A nanobody against the Death-on-curing protein of Eubacteriales

The target, Death-on-curing protein from Eubacteriales: MKRISVEQVIKLHDKLVGATGGHTGVRDFKLLESALNNAYATFDGRDLYEALEAKCANICFCMVYNHPFIDGNKRIGLYVMLILLEYNEMKLDFSQDDLVDLGLGIANGTYKQDYIQKWIIDHKV

The starting nanobody, numbered sequentially along its chain rather than by an antibody scheme: QVQLVESGGGSVQAGGSLRLSCAASGSILFILRMGWYRQAPGKQRELVAAIYISGSTNYADFVKGRFTISRDNAKNTVYLQMNSLKPEDTAVYYCKARALDLGPNPGEDDYWGQGTQVTVSS

Every structure and change in binding described here was predicted by computation, and none was measured.

Candidate 1. When Ser54 to Gly was introduced in CDR2, the predicted complex was far weaker than that of the starting design, the first parent sequence. The serine had formed a hydrogen bond to target Glu89 and a backbone hydrogen bond to target Lys2. Glycine kept only the latter. The missing hydroxyl, perhaps together with a more flexible loop, probably accounted for the loss.

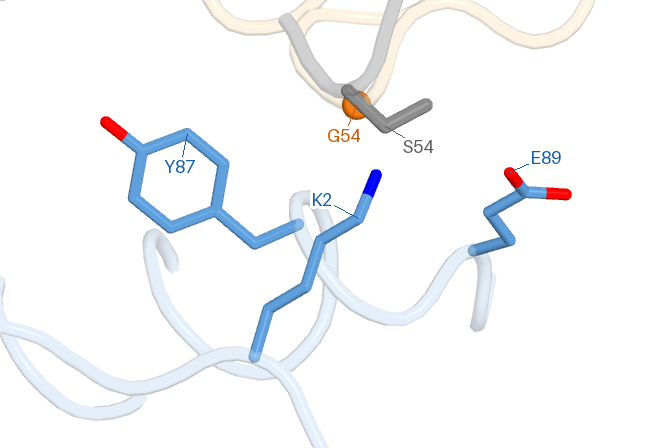
Ser54 to Gly near target Lys2, Tyr87 and Glu89, with the old side chain gray, the new orange and target residues blue. In every panel, a dashed line is a polar contact in that particular model; the text goes by what most predictions agree on, which may be fewer bonds.

Candidate 2. After Leu29 to Lys and Leu32 to Arg, both in CDR1, the nanobody was expected to bind far more loosely. Leu29 had rested on target Leu12, Lys15, Leu16 and Tyr79, and Leu32 on target Ile83 and Glu86. No reliable binding geometry emerged. Burying charges against this largely nonpolar surface was probably costly, although the two mutations could not be judged separately.

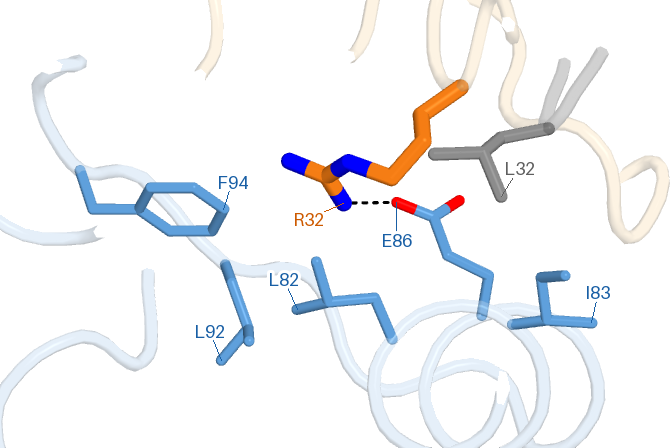
Leu32 to Arg, with target Leu82, Ile83, Glu86, Leu92 and Phe94.

Candidate 3. The Arg33 to Tyr variant, altered in CDR1, was predicted to be a much weaker binder than the parent sequence. Arginine had formed a salt bridge with target Glu86, and the variant could not be placed with confidence. Either the lost charge or the poor fit of a rigid ring could have been responsible.

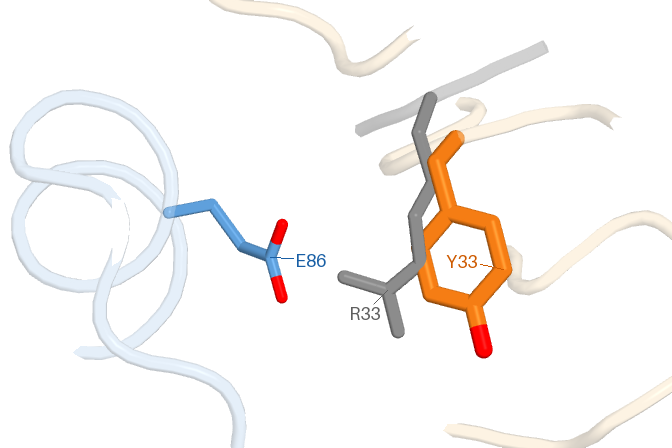
Arg33 to Tyr beside target Glu86.

Candidate 4. For Glu108 to Ala, in CDR3, the computed consequence was improved binding. Alanine preserved the glutamate's contact with target Phe94 and added a backbone hydrogen bond to target Gln96. A small, uncharged residue plausibly sat more easily beside the aromatic ring and let the main chain approach its partner. This variant became the parent sequence.

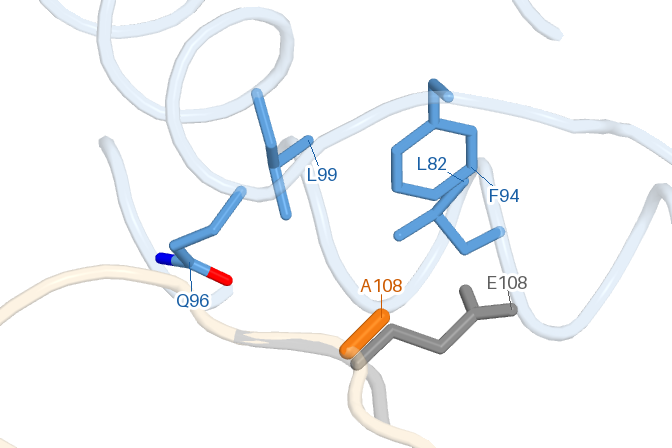
Glu108 to Ala, with target Leu82, Phe94, Gln96 and Leu99.

Candidate 5. With Leu100 to Thr placed in CDR3, predicted affinity for the target fell sharply. Leucine had lain against Tyr79, Leu82 and Ile83, a hydrophobic patch on one target helix. The variant's position on the target was uncertain, but threonine, being shorter, polar and branched near the backbone, seemed poorly shaped to cover that patch.

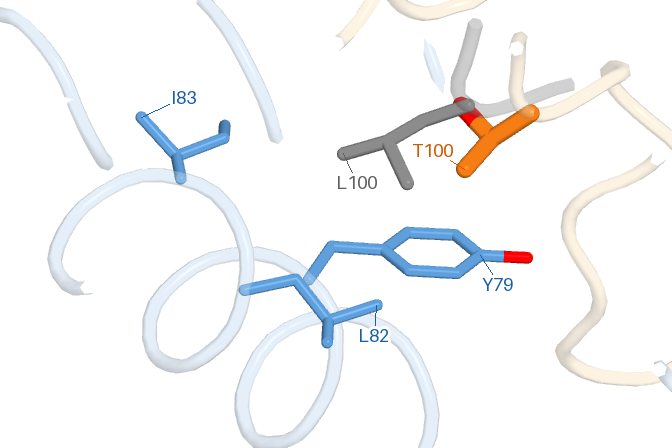
Leu100 to Thr, with target Tyr79, Leu82 and Ile83.

Candidate 6. When Ser54 to Asn was introduced, the modelled complex was much weaker. The serine's hydrogen bond to target Glu89 was again at stake, and no trustworthy arrangement was found for the variant. Asparagine can also donate hydrogen bonds, so the result suggested that the site required the size and reach of serine as well as its polarity.

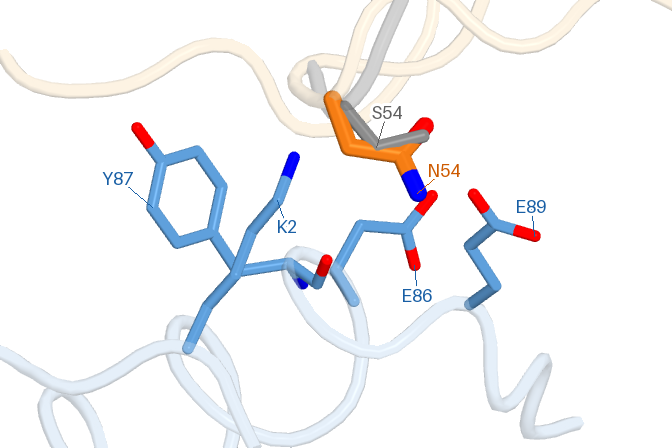
Ser54 to Asn, laid onto the earlier design's pose, with target Lys2, Glu86, Tyr87 and Glu89.

Candidate 7. After Leu100 to Phe and Asp109 to Trp, both in CDR3, the nanobody was predicted to bind far more loosely. Leu100 had covered target Tyr79, Leu82 and Ile83, whereas Asp109 had only grazed target Gln96. The variant had no well-defined bound position. Two large rings may have crowded the interface, but the loss could not be assigned to either.

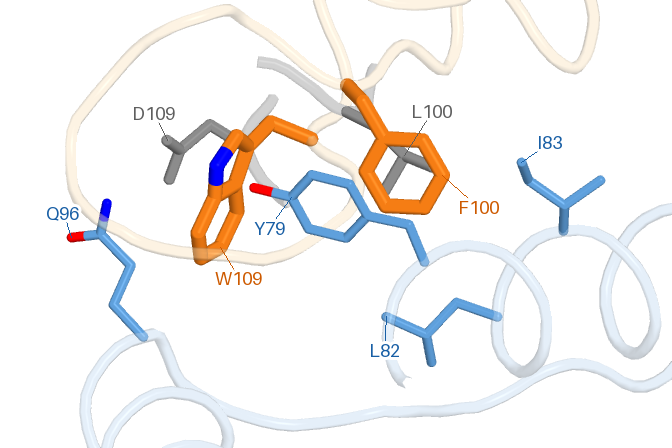
Leu100 to Phe and Asp109 to Trp, with target Tyr79, Leu82, Ile83 and Gln96.

Candidate 8. The Phe30 to Met variant, altered in CDR1, was a stronger binder than the parent sequence in the prediction. Phenylalanine had touched target Ile83, while methionine reached both Ile83 and Leu12, perhaps because a flexible nonpolar chain followed the surface better than a ring. Elsewhere, binder Ser54 gained contact with target Tyr87, and binder Pro106 lost contact with target Tyr79. The mutation was carried forward.

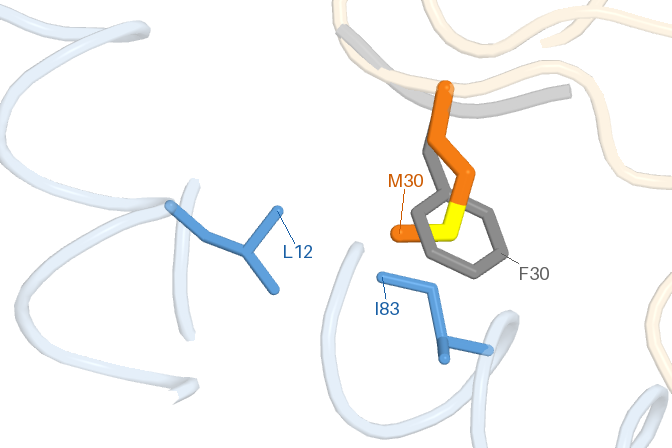
Phe30 to Met, with target Leu12 and Ile83.

Candidate 9. For Ser54 to Asp, the predicted consequence was much poorer binding. Serine had touched target Tyr87 and hydrogen-bonded to target Glu89. Aspartate formed a salt bridge with target Lys2 instead, but brought its negative charge close to Glu89, and binder Ser56 also lost its hydrogen bond to that glutamate. Repulsion and the lost bonds apparently outweighed the new ion pair.

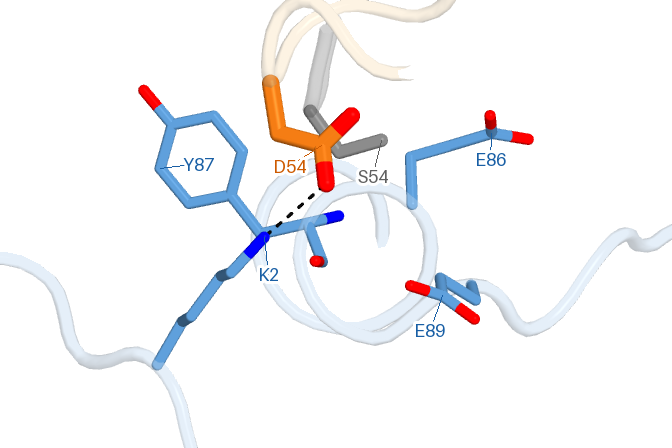
Ser54 to Asp, with target Lys2, Glu86, Tyr87 and Glu89.

Candidate 10. With Pro104 to Ile placed in CDR3, computed affinity held about level. Both residues lay against target Thr20, suggesting that either nonpolar side chain could serve there. Binder Pro106 regained contact with target Tyr79, while binder Asp109 lost contact with target Gln96. Proline was retained.

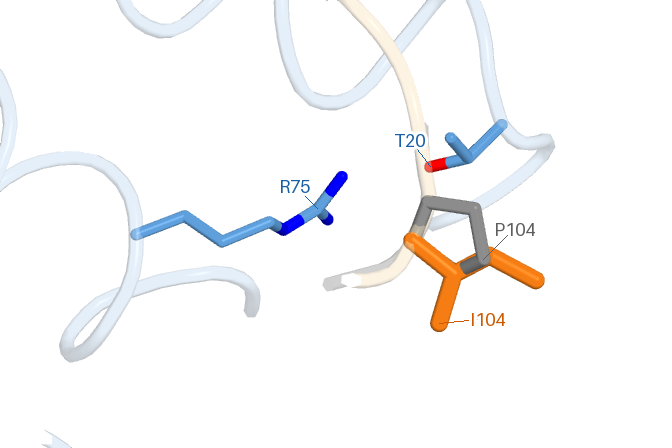
Pro104 to Ile, with target Thr20 and Arg75.

Candidate 11. When Pro106 to Val was introduced in CDR3, the predicted complex was about as tight as before. Valine kept the proline's contacts with target Arg75, Leu78 and Leu99, and added Tyr79, Val100 and a backbone hydrogen bond to Gln96. The contacts did not explain why these additions brought no gain, though losing proline's rigidity may have offset them. The parent sequence was unchanged.

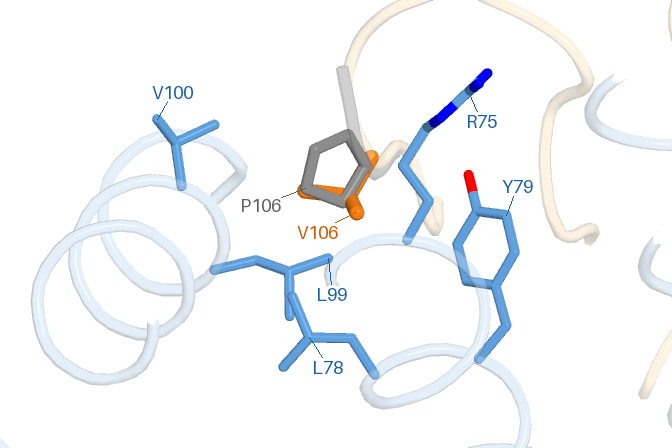
Pro106 to Val, with target Arg75, Leu78, Tyr79, Leu99 and Val100.

Candidate 12. After Leu32 to Val, the nanobody was expected to bind much more loosely. Leucine had fitted against target Ile83 and Glu86, and the variant yielded no dependable model of the complex. Because valine is also hydrophobic, the loss pointed to a requirement for leucine's length and branching.

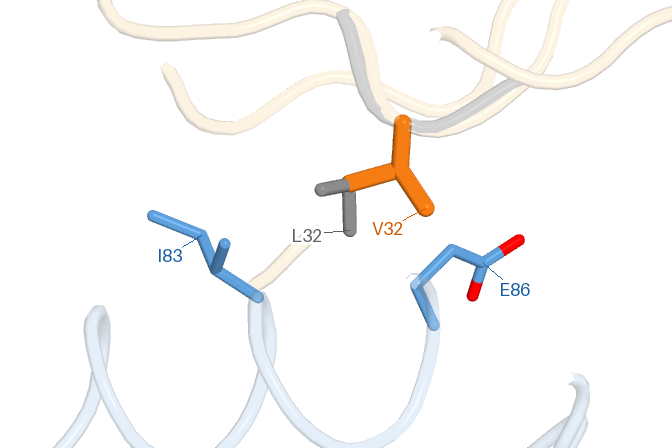
Leu32 to Val, laid onto the earlier design's pose, with target Ile83 and Glu86.

Candidate 13. The variant combining Asn58 to Glu in CDR2 with Asp101 to Ile in CDR3 was predicted to be a stronger binder than the parent sequence. Binder position 58 made no persistent target contact before or after. Ile101 kept the backbone hydrogen bond to target Tyr79 but gave up the aspartate's side-chain bond to it. Binder Pro106 regained Tyr79, while binder Pro104 left target Thr20. Removing a charge beside a nonpolar surface may have helped, but neither mutation was tested alone. Both were carried forward.

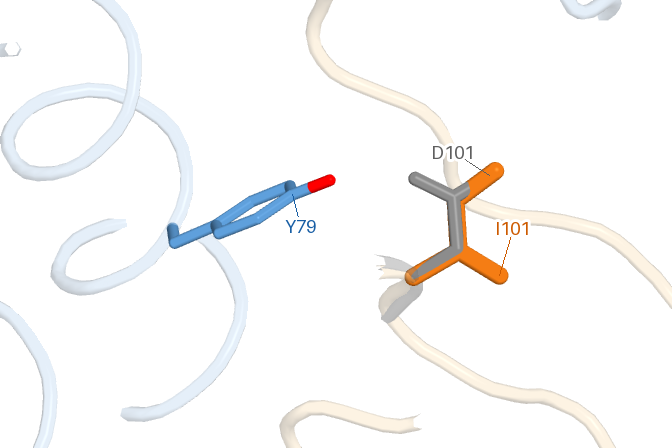
Asp101 to Ile beside target Tyr79.

Candidate 14. For Leu32 to Lys together with Ile101 to Val, the computed consequence was far worse binding. Leu32 had contacted target Ile83 and Glu86, and Ile101 had bonded through its backbone to target Tyr79. The variant could not be positioned reliably. Given the earlier sensitivity of Leu32, lysine was the likelier cause, although valine could not be excluded.

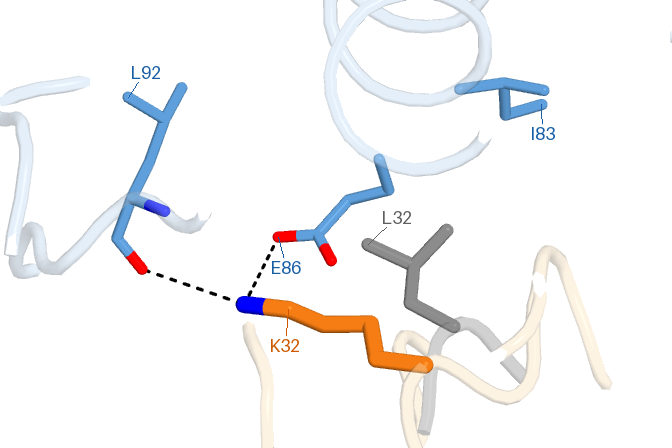
Leu32 to Lys, with target Ile83, Glu86 and Leu92.

Candidate 15. With Tyr52 to Phe placed in CDR2, predicted affinity stayed about the same. Tyrosine had leaned on target Lys91, and phenylalanine touched Glu86 and Glu89 as well. Binder Arg33 added packing against target Glu86, while binder Ser54 lost its backbone bond to target Lys2. The tyrosine hydroxyl thus appeared dispensable, but the mutation was not adopted.

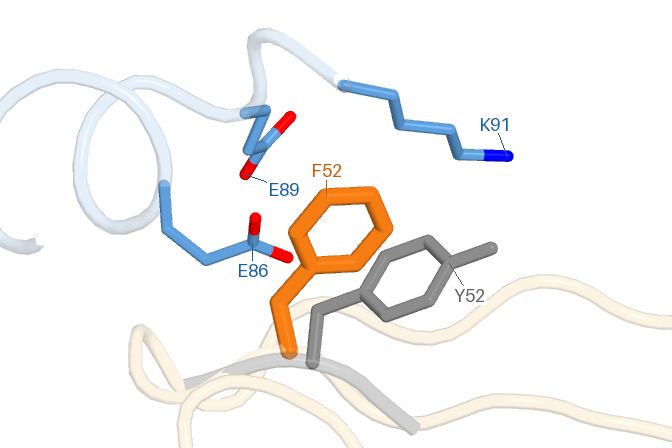
Tyr52 to Phe, with target Glu86, Glu89 and Lys91.

Candidate 16. When Leu32 to Trp was introduced, the modelled complex was far weaker. Tryptophan kept the contact with target Glu86 and added a hydrogen bond to it, but left target Ile83. Binder Arg33 lost its salt bridge and binder Ile53 its packing, both with Glu86, and binder Ser54 lost its backbone bond to target Lys2. A new backbone bond from binder Leu29 to target Lys15 did not compensate. The bulky ring seemed to displace its neighbors, again implying a site fitted to leucine.

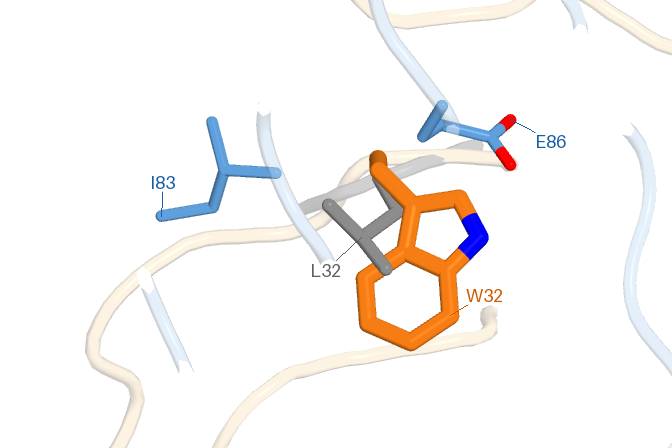
Leu32 to Trp, with target Ile83 and Glu86.

Candidate 17. After Arg33 to Gln, the nanobody was expected to bind much as before. The salt bridge with target Glu86 gave way to a glancing contact, while binder Arg98 gained a hydrogen bond to the backbone of target Leu92. The salt bridge was therefore apparently replaceable, and the earlier loss with tyrosine more probably reflected its ring. Arginine was retained.

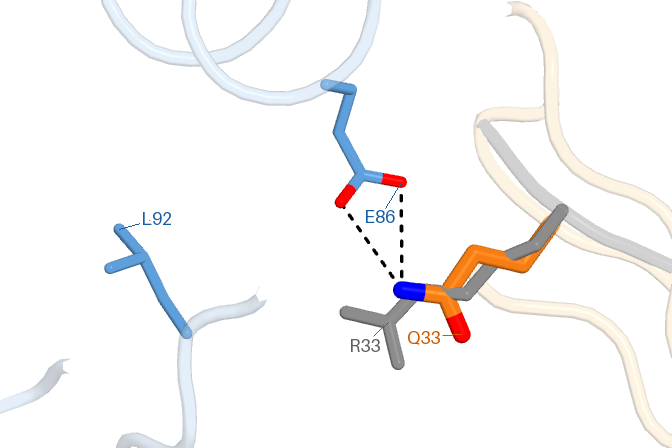
Arg33 to Gln, with target Glu86 and Leu92.

Candidate 18. The Leu29 to Phe variant was predicted to bind about as well as the parent sequence. Phenylalanine kept the contacts with target Leu12, Lys15 and Tyr79, and added Leu16 and a backbone hydrogen bond to Lys15. However, binder Ile28 and Leu102 lost their interactions with Lys15, and binder Ser54 its backbone bond to target Lys2. Gains and losses appeared to cancel, and leucine stayed.

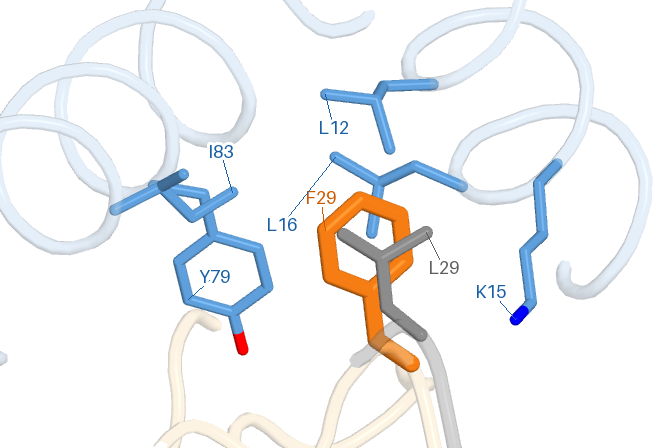
Leu29 to Phe, with target Leu12, Lys15, Leu16, Tyr79 and Ile83.

The best design was candidate 13, which carried Phe30 to Met, Asn58 to Glu, Asp101 to Ile and Glu108 to Ala. Its interface was modelled with confidence, and it was predicted to bind far better than the starting nanobody.

Its sequence: QVQLVESGGGSVQAGGSLRLSCAASGSILMILRMGWYRQAPGKQRELVAAIYISGSTEYADFVKGRFTISRDNAKNTVYLQMNSLKPEDTAVYYCKARALILGPNPGADDYWGQGTQVTVSS

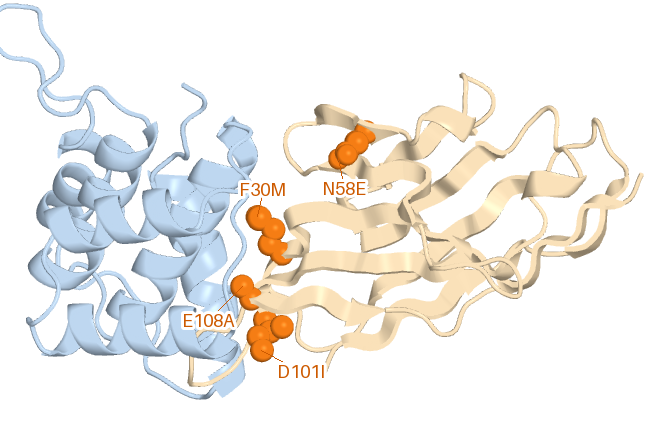
The final complex, with the target pale blue, the binder pale orange and side chains that differ from the start as orange spheres.

The predictions favored well-fitted nonpolar side chains over the target's helices, especially around Tyr79 and Ile83. In the binder, Leu32 and Leu100 appeared central, since every candidate that replaced either fared far worse. Position 29 accepted leucine or phenylalanine, position 30 preferred methionine to phenylalanine, and position 106 accepted proline or valine. Alanine was favored over glutamate at 108, beside target Phe94. Isoleucine at 101, whose backbone bonded to target Tyr79, was supported only in combination with Glu58.

At the polar edge, the predictions favored serine at binder position 54, which shared target Glu89 with Ser56. Position 52 accepted tyrosine or phenylalanine against target Lys91, and position 33 accepted arginine or glutamine near target Glu86. They disfavored glycine, asparagine or aspartate at 54, tyrosine at 33, a shorter or bulkier residue at 32, threonine at 100 and, less certainly, charges at 29 and 32. Added contacts did not suffice to improve predicted binding, particularly when neighboring residues lost theirs.